Interviewer: The target is a DNA-binding helix-turn-helix protein.

Target sequence: MKKEEKDYKTRRGWTLEEIATLSELKANGVRIVEIAERLNRNNSSIFKKIGNMGADLYDSDTWKNYASQGSPWKKTELRLVKEIMKNGGFKEAALRVPHSPGSIQTKLFRMGKDFFDESTWDKYAID

Starting nanobody, numbered sequentially: QVQLQESGGGLEQPGGSLRLSCATSGVTSNILQIGWYRQAPGKQRELVATFIGGFVTFYADFVEGRFTISRDNAKNTVYLQMNGLRPEDTAVYYCHAGRFNAASYSLDDYWGQGTQVTVSS

Designer: All structures and outcomes here are model predictions, untested by experiment.

Interviewer: What happens with F58K and D108E in the nanobody?

Designer: The predicted effect is strongly negative. F58, in CDR2, rests against the target's F116, while D108, in CDR3, has no stable contact. The variant cannot be placed reliably, perhaps because lysine brings charge to a hydrophobic contact.

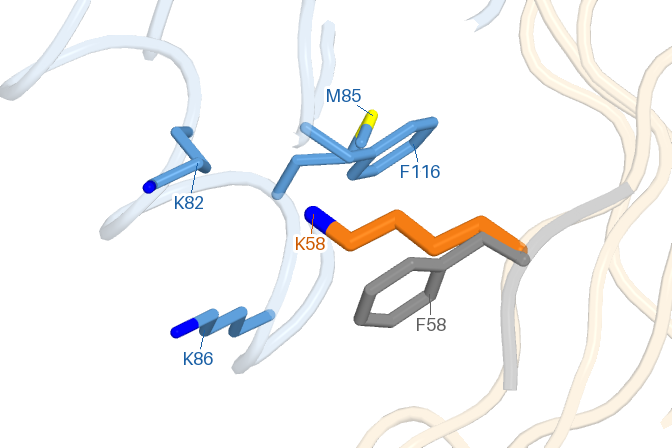
F58K near target K82, M85, K86 and F116, with the old side chain gray, the new one orange and target residues blue. These views use one predicted model apiece and draw its polar contacts as dashes; the text counts only contacts that most of the models share.

Interviewer: And L32D, G98D and L107F?

Designer: Their predicted effect is strongly negative. L32, in CDR1, meets target F90, L108 and F109; in CDR3, G98 grazes F90 and L107 contacts F90, A94, P101 and I104. No dependable pose remains. Two carboxylates beside a nonpolar surface are probably costly.

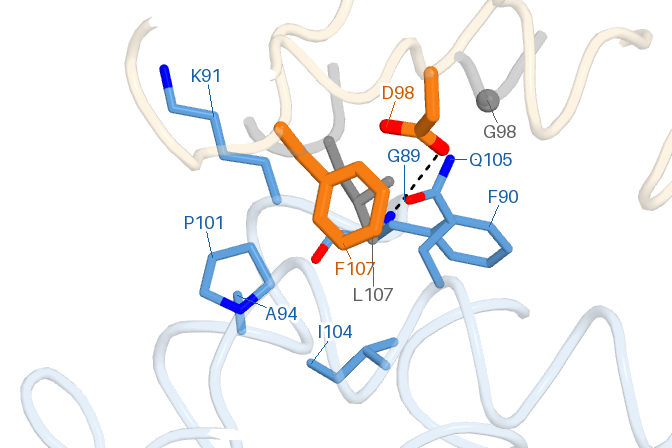
L107F and G98D near target F90, A94, P101 and I104.

Interviewer: What about L107Y with D109L?

Designer: This pair has a sharply negative predicted effect. D109, in CDR3, lies against target G89 and F90 and hydrogen-bonds to the backbone of F90 and K91. Leucine's side chain cannot make those bonds, and tyrosine may crowd L107's site, though the uncertain pose confirms neither explanation.

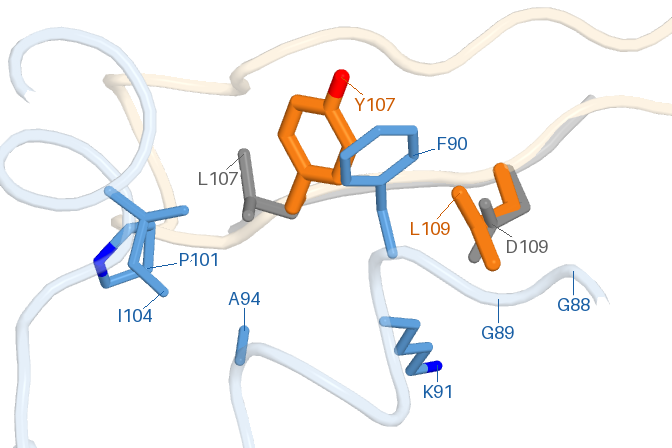
L107Y and D109L near target G89, F90, K91 and I104.

Interviewer: How do I52F and D109Q fare?

Designer: The predicted effect is strongly negative. I52, in CDR2, touches target F116, but the variant finds no convincing placement. Glutamine is longer than aspartate and uncharged, so it may fit the target's backbone less well.

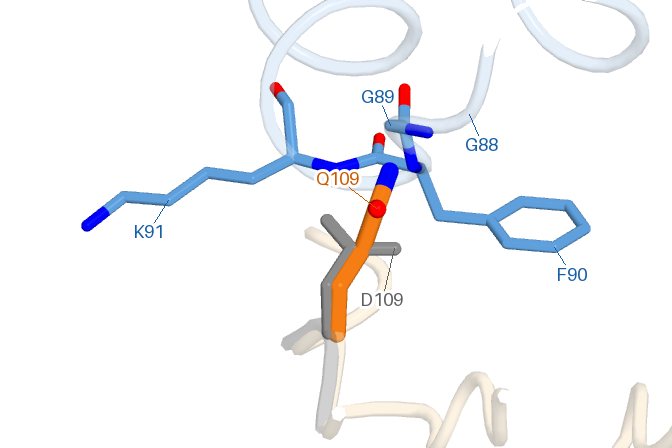
D109Q near target G88, G89, F90 and K91.

Interviewer: And H96Y with F100W, both in CDR3?

Designer: Here the predicted effect is negative. H96 contacts target F90, and F100 covers target P101, G102 and Q105. The new contacts are unresolved, but either larger ring could be hard to accommodate.

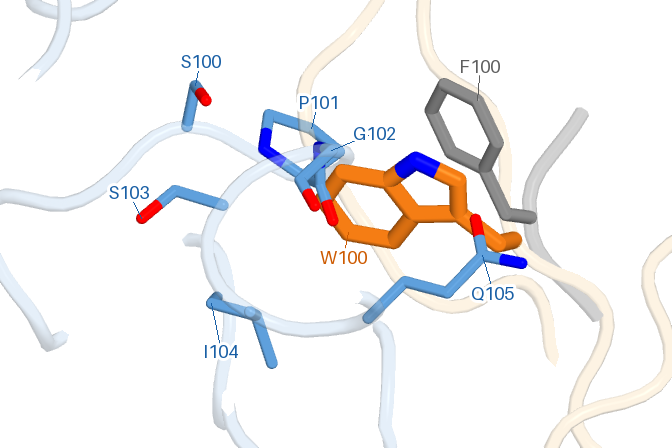
F100W near target P101, G102 and Q105.

Interviewer: What if I52F is paired with F58I?

Designer: The predicted effect is positive, and this becomes the current lead. Where I52 reaches only target F116, F52 also meets M85, L108, G112 and F115, apparently filling a hydrophobic patch. I58 keeps the F116 contact. Elsewhere, binder N30 gains a backbone hydrogen bond to Q105 and D108 a salt bridge to K91, while V56 loses G112. Neither substitution is isolated, but I52F's earlier result now points toward D109Q as the problem there.

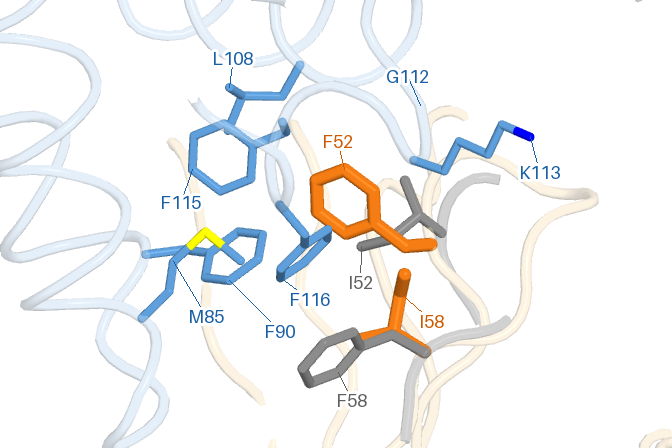
I52F and F58I near target M85, L108, F115 and F116.

Interviewer: What does G98L do alone?

Designer: Its predicted effect is strongly negative. Glycine only brushes target F90, and with leucine the pose becomes unreliable. The added bulk may not fit among these particular neighbours.

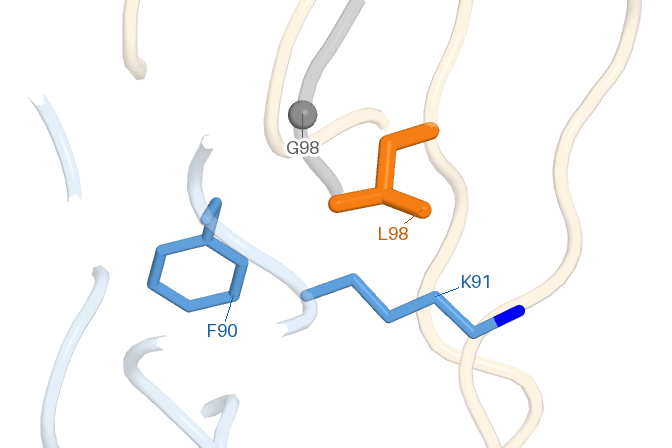
G98L near target F90 and K91.

Interviewer: How about S29I, I58T and L107D?

Designer: Together they have a strongly negative predicted effect. S29, in CDR1, skims target E24. Threonine offers target F116 less nonpolar surface, and aspartate puts charge in L107's hydrophobic site. Either might explain why no clear pose emerges.

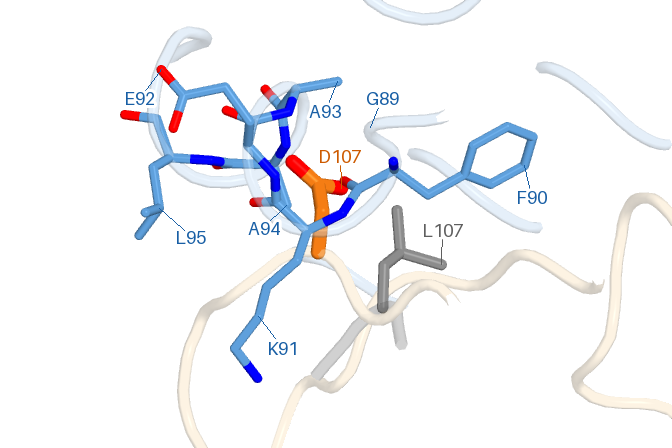
L107D near target F90, K91 and A94.

Interviewer: And V56H, in CDR2?

Designer: The predicted effect is positive, making this the current lead. Valine touches only target K113, whereas histidine spans G112 and K113, and framework Y37 picks up target K86. The ring probably covers this stretch of helix better.

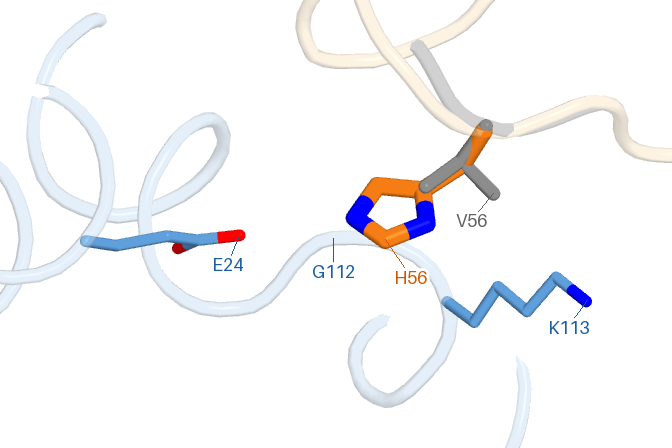
V56H near target G112 and K113.

Interviewer: What comes of G53A, H56Y and G98L?

Designer: The predicted effect is sharply negative. G53, in CDR2, has only a glancing contact with target F109, and the variant's placement is uncertain. Tyrosine may be too large beside target G112 and K113, but G98L has already done poorly alone.

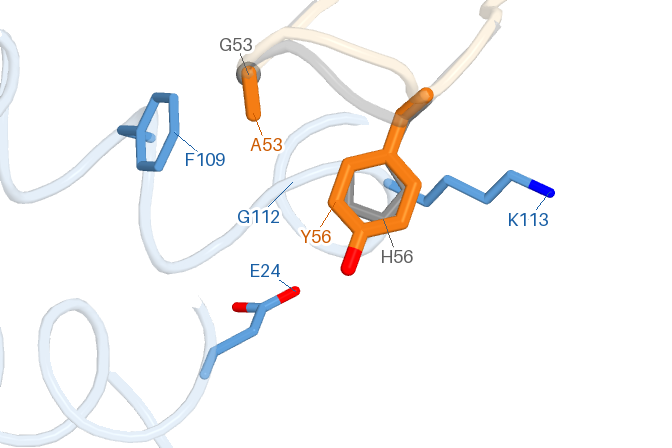
H56Y and G53A near target F109, G112 and K113.

Interviewer: And F100H, A102T and D109L?

Designer: For these the predicted effect is strongly negative, with no trustworthy pose. A102, in CDR3, has no lasting contact to lose. More likely causes are the smaller, more polar ring facing target P101 and the removal of D109's hydrogen bonds.

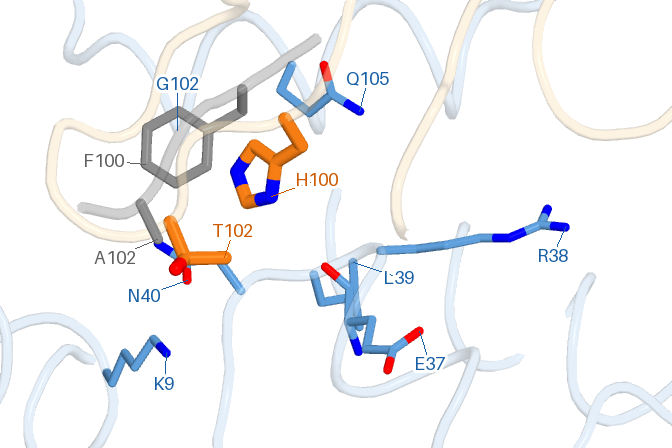
F100H and A102T near target R38, G102 and Q105.

Interviewer: What about Q33M, G53A and G98L?

Designer: This combination has a positive predicted effect and becomes the current lead. In CDR1, M33 keeps glutamine's contact with target F90 and adds M85. A53 and L98 make fuller contact with F109 and F90, respectively. Binder Y105 gains T21 and D109 bonds to G89's backbone, while N30 loses its bond to Q105, L32 loses F90 and Y37 loses K86. Methionine may help the nonpolar cluster accommodate L98, though Q33M is never tried alone.

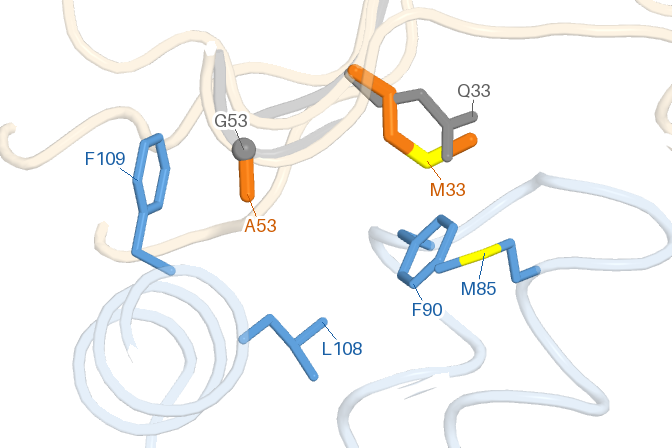
Q33M and G53A near target M85, F90, L108 and F109.

Interviewer: How do I31L, F52S and D108Q compare?

Designer: Their predicted effect is strongly negative. I31, in CDR1, only grazes target Q105 and F109, as D108 now does K91. Serine cannot fill F52's hydrophobic patch, the likeliest reason the pose becomes doubtful.

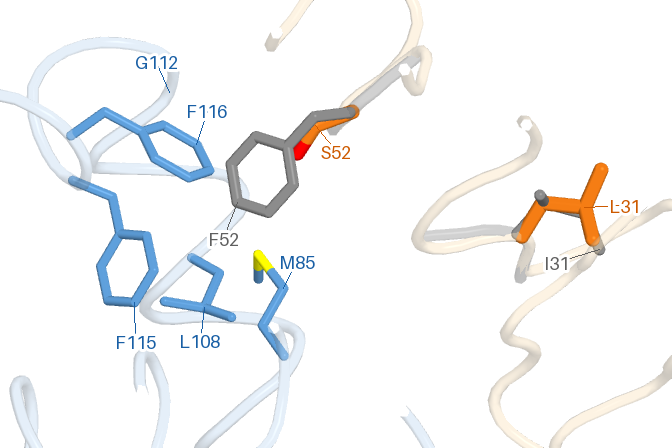
F52S and I31L near target M85, L108, F115 and F116.

Interviewer: And F52W, A102G and D109W?

Designer: The predicted effect is strongly negative, and the placement unresolved. Tryptophan may overfill F52's site, and it cannot reproduce D109's bonds to the target backbone. Glycine also removes the methyl group of A102, which now touches target E24.

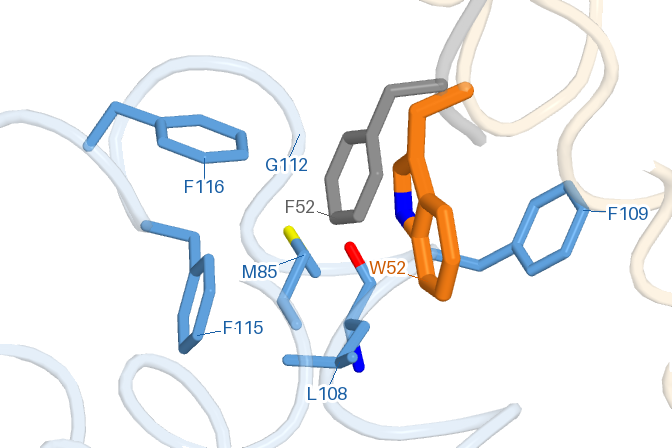
F52W near target M85, L108, F115 and F116.

Interviewer: What happens with F52L, F100N and L107V?

Designer: The variant has a strongly negative predicted effect. All three side chains shrink, plausibly leaving gaps around target F115, P101 and F90, though no pose is reliable enough to show them.

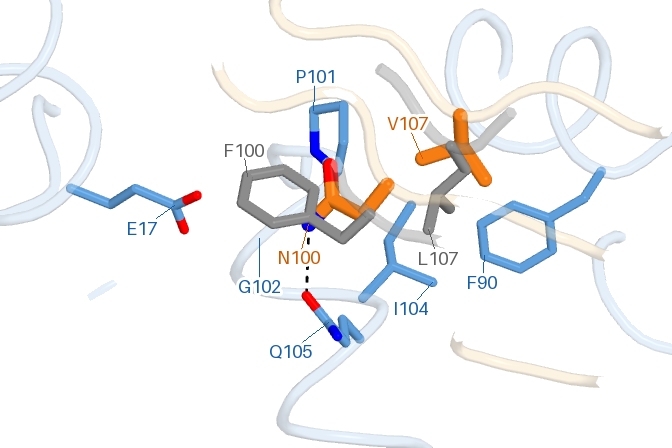
L107V and F100N near target F90, P101, I104 and Q105.

Interviewer: And F52L, I58L and L107V?

Designer: The predicted effect is again strongly negative, without a dependable pose. F100 is intact and every substitution stays hydrophobic, suggesting that size and shape matter too, against target F116 or F90.

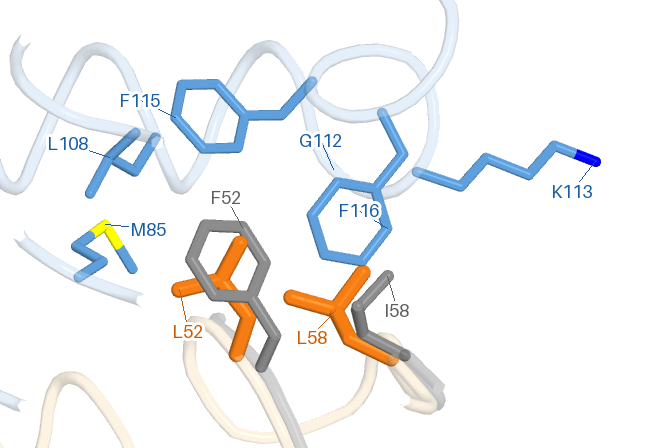
F52L and I58L near target M85, L108, F115 and F116.

Interviewer: What about F100M, A103W and S106L, all in CDR3?

Designer: Their predicted effect is strongly negative. M100 keeps target Q105 but loses P101 and G102. W103 leans against target R38 in place of A103's backbone hydrogen bond, and L106 contacts R38 where serine touches K91. The loop appears to shift, giving up useful contacts.

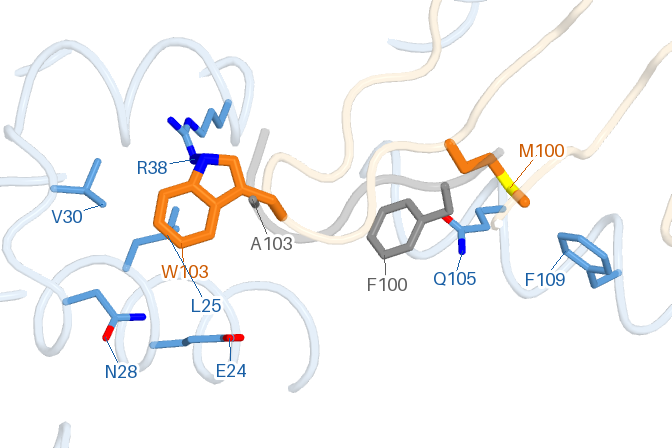
F100M and A103W near target E24, R38 and Q105.

Interviewer: Which design comes out best overall?

Designer: The current lead, carrying Q33M, I52F, G53A, V56H, F58I and G98L. Relative to the start, the predicted effect is strongly positive, and the interface is modelled with confidence.

Final sequence: QVQLQESGGGLEQPGGSLRLSCATSGVTSNILMIGWYRQAPGKQRELVATFFAGFHTIYADFVEGRFTISRDNAKNTVYLQMNGLRPEDTAVYYCHALRFNAASYSLDDYWGQGTQVTVSS

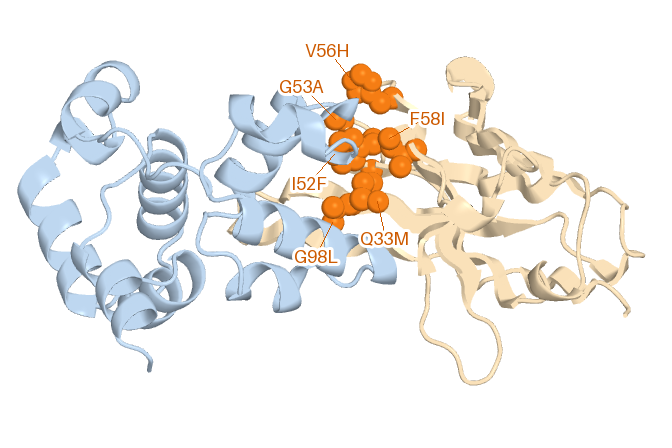
The final complex, with the target pale blue, the binder pale orange and side chains that differ from the start as orange spheres.

Interviewer: What does this target want from a binder?

Designer: The predictions favor well-fitted hydrophobic coverage of the target's M85, F90, L108, F109, F115 and F116. The binder supplies an aromatic F52, aliphatic L32 and I58, and the combination of M33, A53 and L98. Its H56 ring covers G112 and K113, while F100 and L107 meet the surface around P101. Polar anchoring comes from D109 bonding to the target backbone from G89 to K91, supported by framework Y37, R45 and L47 along M85 to N87.

The predictions disfavor charge in the hydrophobic contacts, replacing D109, F100 or L107, and moving away from phenylalanine at 52, although that evidence comes from combined substitutions. Leucine at 98 is favored only in the company of M33 and A53, so added bulk should be judged together with its neighbours.